# Reshaping a minibinder against ribosomal protein L17

The surface this binder covers on 50S ribosomal protein L17, from the Parcubacteria group, is a helical face beside a short stretch of strand. Methionine, alanine, leucine and isoleucine form a nonpolar patch, bordered by histidines and charged side chains.

Target sequence: MKRGNIPKFGRTMDRRSAMHKALATALIEHGRIKTTEAKGKALVKFMSKLTRQAKKETISSKRELAKILGDKAIKQLATIMPKLSLKGGCVRLIRLGQRKSDAASMVFVELIENSVK

The 66-residue minibinder has three helices and meets the target mainly through the second and third.

Starting binder sequence: DEEELVISILRILLRIFREAAEQGNYEKASIAFRRFITVYRANGPSPETRKIADEFSEAISKAMDQ

Predicted starting complex, target first:
């Protein structure tokens, strides 16, 4: 049915982008999030891109970050960047097994912080 | 006490987020999330509030499935 395939232009993409942004913000703001394994893997790749952009410290990279994150999240990211492990990846997945309610494979996505330096 | 008040506020915001997301009202859901972060950061994380933050992030993840 054509009405069941209502175009997901602009507005729908913005809403999904807003939730994706919220999940990344939550990871940045409190260091870990709980999600499904599939979303966790996507977030690992997303965070790798964010940290590479933050590391570049160019006007172009700052613009890209501003499109993705709010001001508070950008400031928090800048604060934690010196502490993050940037070799190989800045986040890890900790597998939690299946959630009993719907058998979804669950993970923590956690920022990898360098040990003391 | 103050921690019980913070916990109550965070749980209310999580409930608001869940209801708004289930209704497809992502504008209201985003507002609830931003308020959650503000309260959470202002009051210093504790074992109890971190647990609520974990629940909130799971709720965000679930909302993306809709």
């Amino acid at each position: 049915m054509k009405r069941g395939n209502i175009p997901k232009f602009g507005r729908t993409m913005d809403r999904r982008s807003a939730m994706h942004k919220a999940l990344a913000t939550a990871l940045i703001e409190h260091g870990r999030i709980k999600t499904t394994e599939a979303k966790g893997k996507a977030l690992v790749k997303f965070m790798s891109k964010l940290t590479r952009q933050a590391k570049k410290e160019t006007i172009s990279s700052k613009r890209e970050l501003a499109k993705i994150l709010g001001d508070k999240a950008i400031k928090q990211l800048a604060t934690i960047m010196p502490k993050l492990s940037l070799k190989g990846g800045c986040v890890r997945l900790i597998r939690l097994g299946q959630r009993k309610s719907d058998a979804a494979s669950m993970v923590f996505v956690e920022l990898i912080e360098n040990s003391v330096k | 006490d103050e921690e019980e008040l913070v916990i109550s506020i965070l749980r209310i915001l999580l409930r608001i987020f869940r209801e708004a997301a289930e209704q497809g009202n992502y504008e209201k859901a985003s507002i609830a999330f931003r308020r959650f972060i503000t309260v959470y950061r202002a009051n210093g994380p504790s074992p109890e509030t971190r647990k609520i933050a974990d629940e909130f992030s799971e709720a965000i993840s679930k909302a993306m499935d809709q």

All structures and binding outcomes here are computed predictions, not measurements. Each mutant is compared with the parent sequence, meaning the best design so far.

## S to W at position 57, D to L at position 65

This mutant's predicted binding is weaker than the parent sequence's. Binder S57 had touched target I33 and hydrogen-bonded to the target's K34 backbone, while binder D65 paired with target K39. The mutant cannot be placed reliably. Tryptophan may be too bulky, and leucine cannot form a salt bridge.

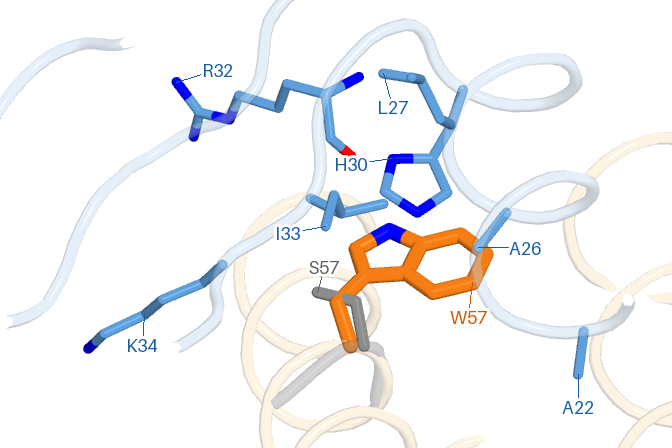
S to W at position 57 (old side chain gray, new orange), with target I33 and K34 in blue. These views use one predicted model apiece and draw its polar contacts as dashes; only those that persist from model to model count as bonds in the text.

## Y to Q at position 40, S to F at position 57

For this binder, these replacements are predicted to hinder binding. Binder Y40 had rested against target H30. No dependable complex emerges, but glutamine gives up a ring, and phenylalanine may crowd the target strand where serine fitted.

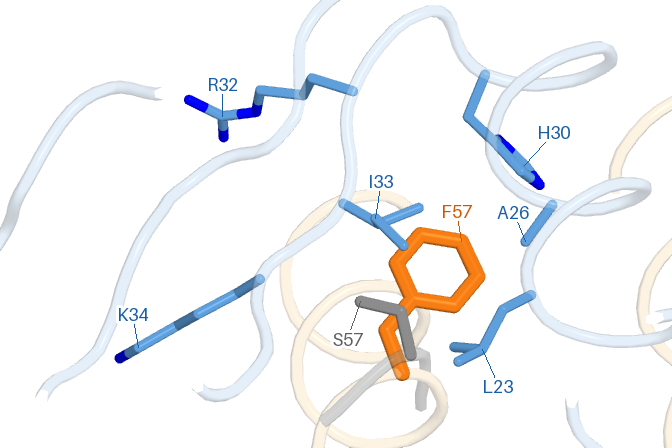
S to F at position 57, near target I33 and K34.

## A to S at position 53, S to Y at position 61

Relative to the parent sequence, this pair weakens the modelled interaction. Binder A53 had touched target H30, and binder S61 had hydrogen-bonded to target T35. The new geometry is uncertain, though tyrosine could overfill serine's space.

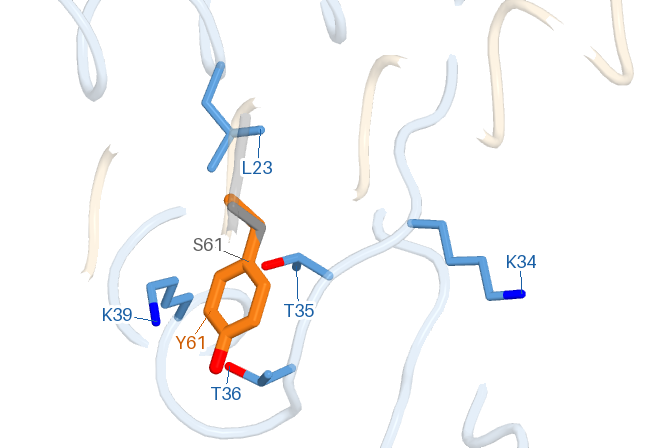
S to Y at position 61, near target T35 and K39.

## R to W at position 50, I to T at position 60, D to E at position 65

Predicted binding is weaker for this mutant. Binder R50 had only grazed target H30, whereas binder I60 lay against target A22 and L23. Without a trustworthy structure, possible causes include polar threonine on that greasy patch and a longer acid facing target K39.

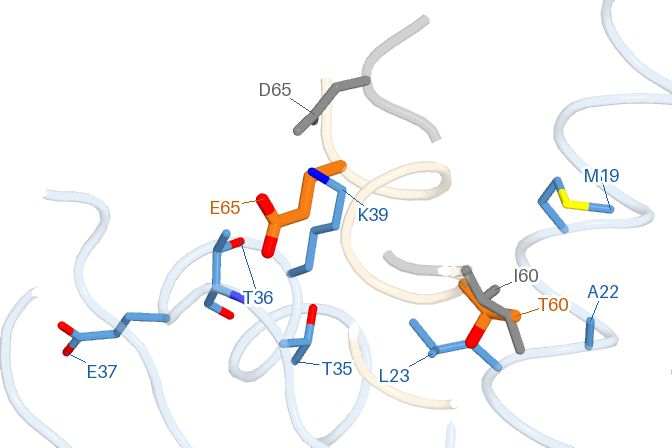
I to T at position 60 and D to E at position 65, near target A22, L23 and K39.

## F to Y at position 33, D to L at position 54

Together, these replacements are computed to be binding-neutral. Binder Y33 keeps phenylalanine's contact with target A26, loses target A22 and T25, and hydrogen-bonds to target H30. Binder L54 trades a salt bridge to target R32 for packing against target R32 and I33, retaining F108. Gains and losses may cancel, and the parent sequence stays.

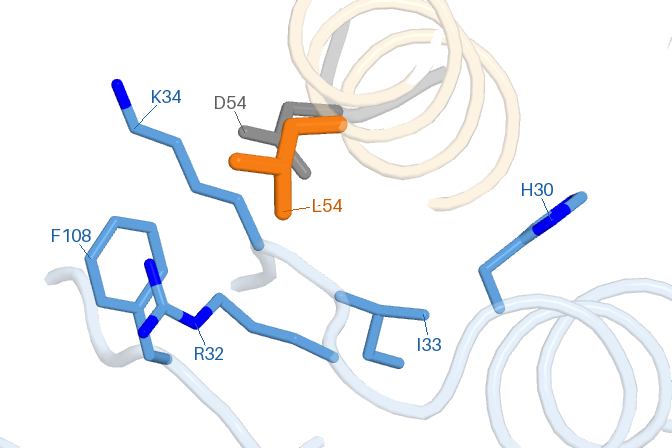
D to L at position 54, near target R32, I33 and F108.

## E to K at position 58, M to F at position 64

These replacements make the expected interaction weaker. Binder E58 had formed salt bridges with target K34 and R99, and binder M64 had nestled among target M19, H20, L23 and K39. The mutant's placement is unresolved. Lysine may repel its basic neighbors, and a rigid ring may fit less well than flexible methionine.

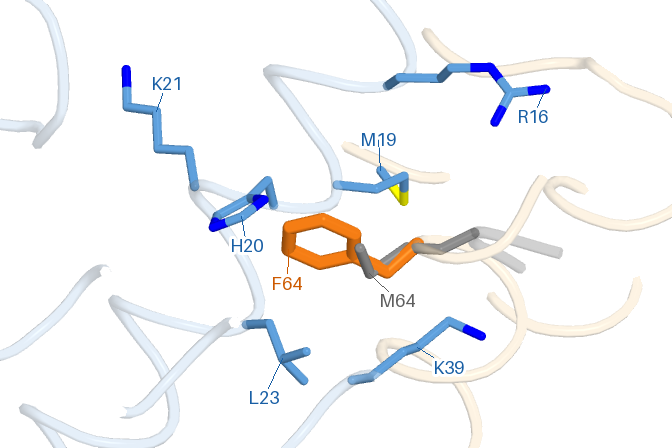
M to F at position 64, near target M19, H20 and L23.

## K to R at position 28, D to E at position 54, M to A at position 64

This mutant is predicted to bind more weakly than the parent sequence. Binder K28 had no lasting target contact. Glutamate lengthens the acid that paired with target R32, and alanine removes most of a well-packed methionine. With no reliable complex, the cause remains open.

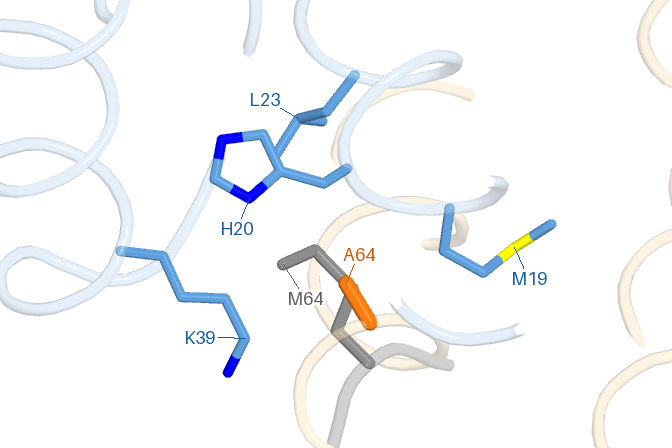
M to A at position 64, near target M19, H20, L23 and K39.

## S to A at position 30, I to M at position 60, D to N at position 65

For this binder, the trio hinders predicted binding. Binder S30 had merely brushed target M19. New contacts cannot be assigned, but methionine changes the shape offered to target A22 and L23, and asparagine removes the charge facing target K39.

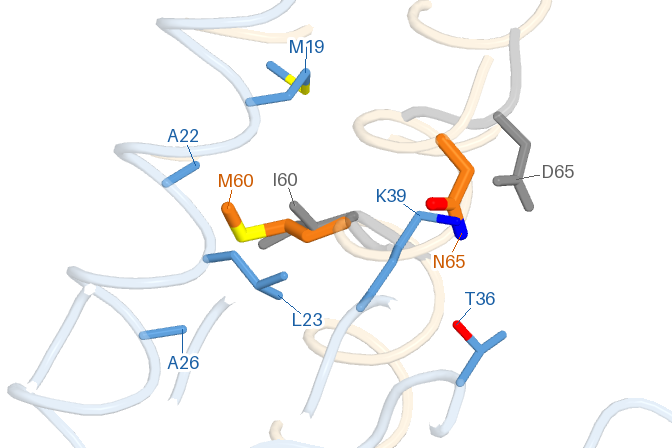
I to M at position 60 and D to N at position 65, near target A22, L23 and K39.

## F to H at position 33, R to M at position 50

Relative to the parent sequence, this pair strengthens the predicted interaction, and both replacements are carried forward. Binder H33 leaves target A22 but keeps target T25 and A26, adding a hydrogen bond to target H30. Binder M50 grazes target R32, where arginine had grazed target H30. Elsewhere, binder S61 gains a backbone hydrogen bond to target K39, while binder Y40 and R41 lose some packing. The polar ring may help, as may removing positive charge near target R32.

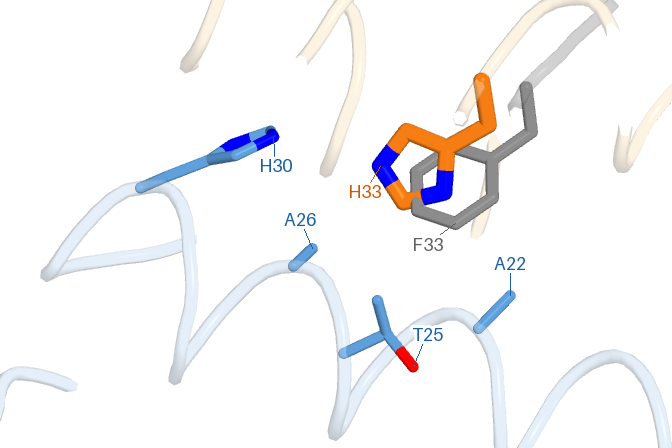
F to H at position 33, near target T25, A26 and H30.

## I to R at position 37, S to V at position 61

This mutant's modelled binding is far weaker. Binder I37 had leaned on target E29, and binder S61 had hydrogen-bonded to target T35. No clear arrangement results. Arginine may fit poorly despite the nearby acid, and valine lacks serine's hydroxyl.

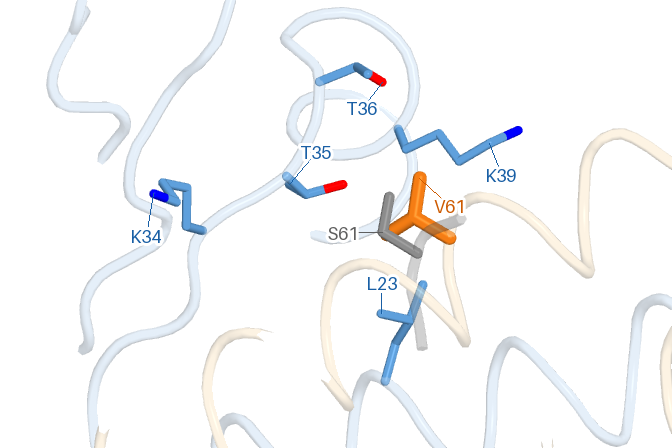
S to V at position 61, near target T35 and K39.

## E to R at position 58, S to A at position 61

These replacements are expected to hinder binding severely. Arginine reverses the charge that attracted target K34 and R99, while alanine's side chain cannot hydrogen-bond to target T35. Either could be responsible, and the structure is too uncertain to tell.

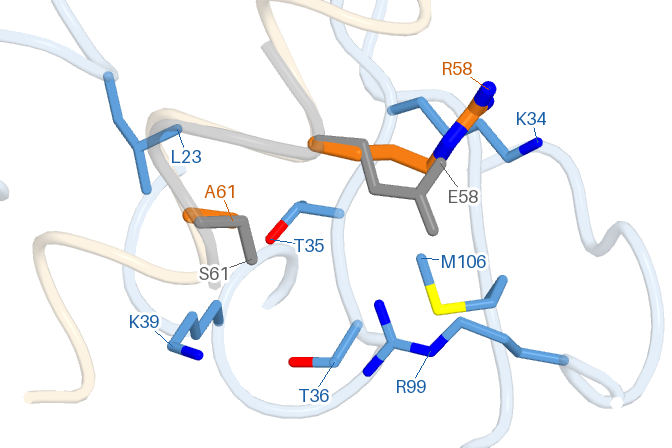
E to R at position 58 and S to A at position 61, near target K34, T35 and R99.

## R to H at position 41, E to I at position 58

Relative to the parent sequence, this pair makes the computed interaction far weaker. Binder R41 had formed a salt bridge with target E29 and hydrogen bonds with that residue's backbone and target Q76. The mutant finds no convincing placement, perhaps because losing binder R41 and E58 strips salt bridges from two helices at once.

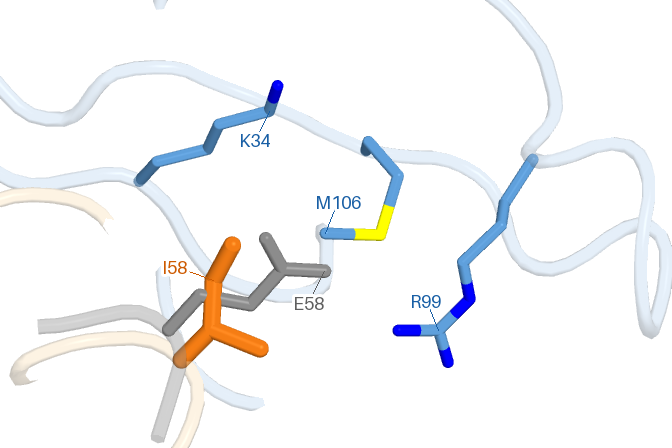
E to I at position 58, near target K34, R99 and M106.

## Y to W at position 40, D to I at position 54

This mutant's predicted binding is far stronger, and it becomes the parent sequence. Binder W40 presses against target H30, which tyrosine had come to touch only lightly. Binder I54 gives up aspartate's salt bridge and covers target R32, I33, K34 and F108. Binder M50 also settles against target H30 and R32, while binder H33 shifts from target A26 to A22 and binder E58 loses its bridge to target R99.

Broader packing plausibly outweighs the lost charge pairs, since even arginine and lysine have nonpolar stems to cover. Neither replacement can be credited alone.

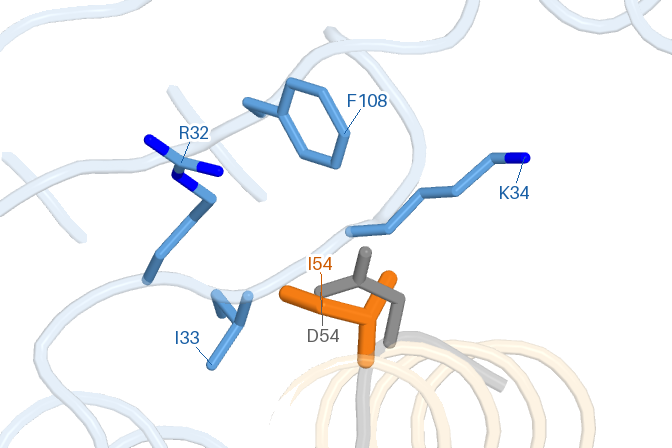
D to I at position 54, near target R32, I33, K34 and F108.

## S to I at position 30, E to Q at position 58

For this binder, the pair is predicted to be binding-neutral and is not kept. Binder I30 makes fuller contact with target M19 than serine did. Binder Q58 still lies against target K34 but loses the salt bridge. Either that bridge is dispensable here or the added packing compensates.

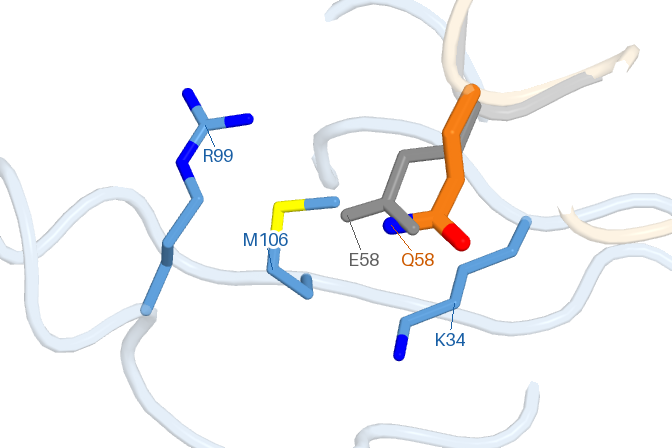
E to Q at position 58, near target K34, R99 and M106.

## H to V at position 33, F to T at position 36

These replacements make the modelled interaction far weaker. Binder H33 had rested on target A22, while binder F36 scarcely reached target H30. The complex is unresolved, and those modest contacts hardly explain the drop. Two beta-branched residues might destabilize the binder's second helix.

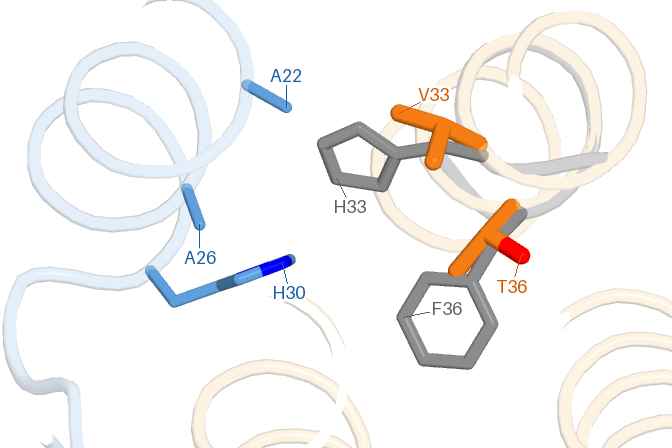
H to V at position 33 and F to T at position 36, near target A22, A26 and H30.

## Y to F at position 26, S to L at position 30, F to S at position 36

Predicted binding is stronger for this mutant, and all three replacements are kept. Binder F26 preserves tyrosine's contacts with target R15 and M19. Binder L30 sits against target M19, which serine only brushed, and binder S36 makes no persistent target contact. Covering the methionine is a plausible benefit, although no mutant isolates it.

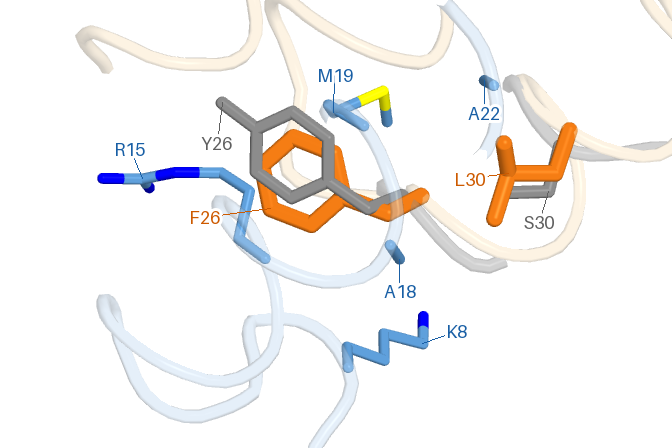
Y to F at position 26 and S to L at position 30, near target R15 and M19.

## E to R at position 22, R to N at position 35, M to A at position 64

This trio is computed to be binding-neutral, so the parent sequence stays. Binder positions 22 and 35 have no stable target contact before or after. Binder A64 retains only target M19 among methionine's partners, while binder S61 picks up target L23 and loses its backbone bond to target K39. The long side chain appears dispensable in this background.

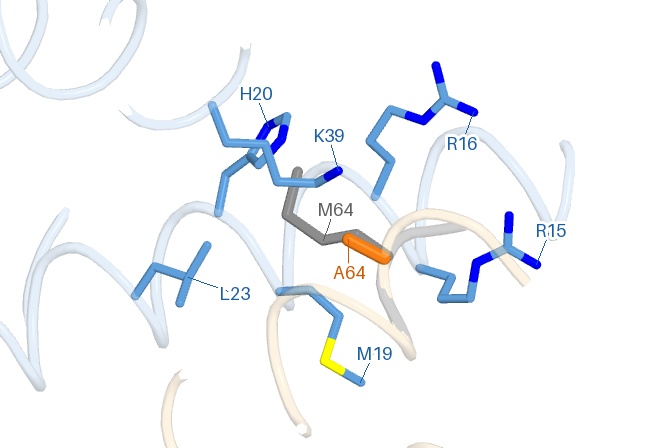
M to A at position 64, near target M19, H20 and L23.

## I to E at position 9, S to D at position 61

Relative to the parent sequence, this pair makes the predicted interaction neither stronger nor weaker, and is not adopted. Binder position 9 stays off the interface. Binder D61 keeps the hydrogen bond to target T35, adds one to the target's T36 backbone, and forms salt bridges with target K39 and R99. Binder M64 exchanges packing with target L23 for R16. The cost of taking water from a charged group may offset the new bonds.

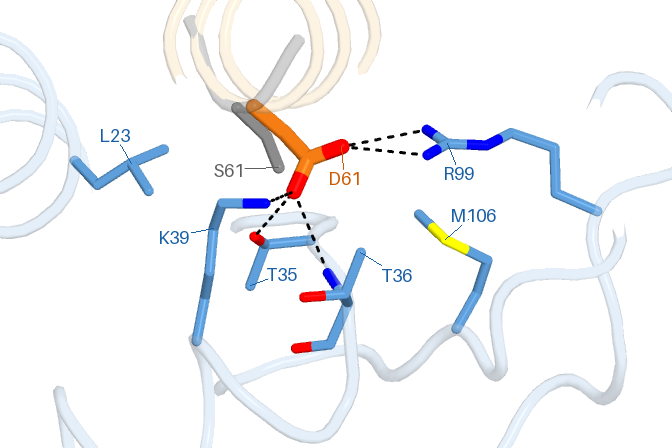
S to D at position 61, near target T35, T36, K39 and R99.

## The resulting design

The best design, predicted to bind far more strongly than the start, carries F26, L30, H33, S36, W40, M50 and I54.

Final binder sequence: DEEELVISILRILLRIFREAAEQGNFEKALIAHRRSITVWRANGPSPETMKIAIEFSEAISKAMDQ

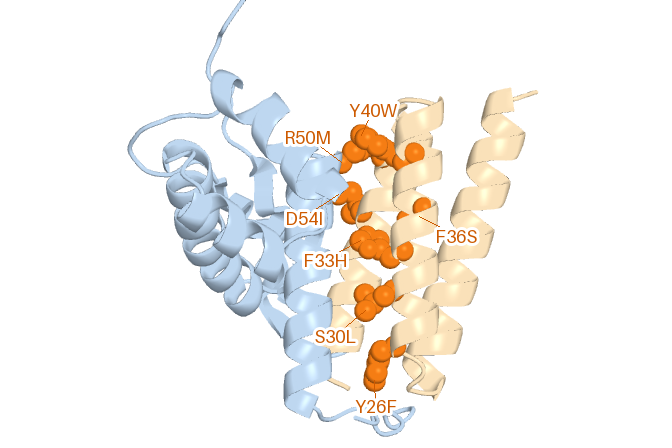
The final complex, with the target pale blue, the binder pale orange and the replaced side chains as orange spheres.

## What this target wants

The predictions favor broad nonpolar coverage: binder F17, F26 and L30 around target M19, binder I60 on target A22 and L23, binder W40 and M50 at target H30, and binder I54 across the target's strands. At binder position 33, they favor a ring such as histidine.

They also favor retaining polar partners: binder R41 for target E29, a small S57 beside the target's K34 backbone, a compact hydrogen-bonding residue at binder position 61 for target T35, glutamate or glutamine at binder position 58, and binder D65 for target K39.

Replacements always came in groups, so the cautions are inferences. On the binder, the predictions argue against bulky rings at positions 57 and 61, positive charge at 58, nonpolar side chains at 58 or 61, and replacing I60. Extra salt bridges alone do not guarantee better predicted binding.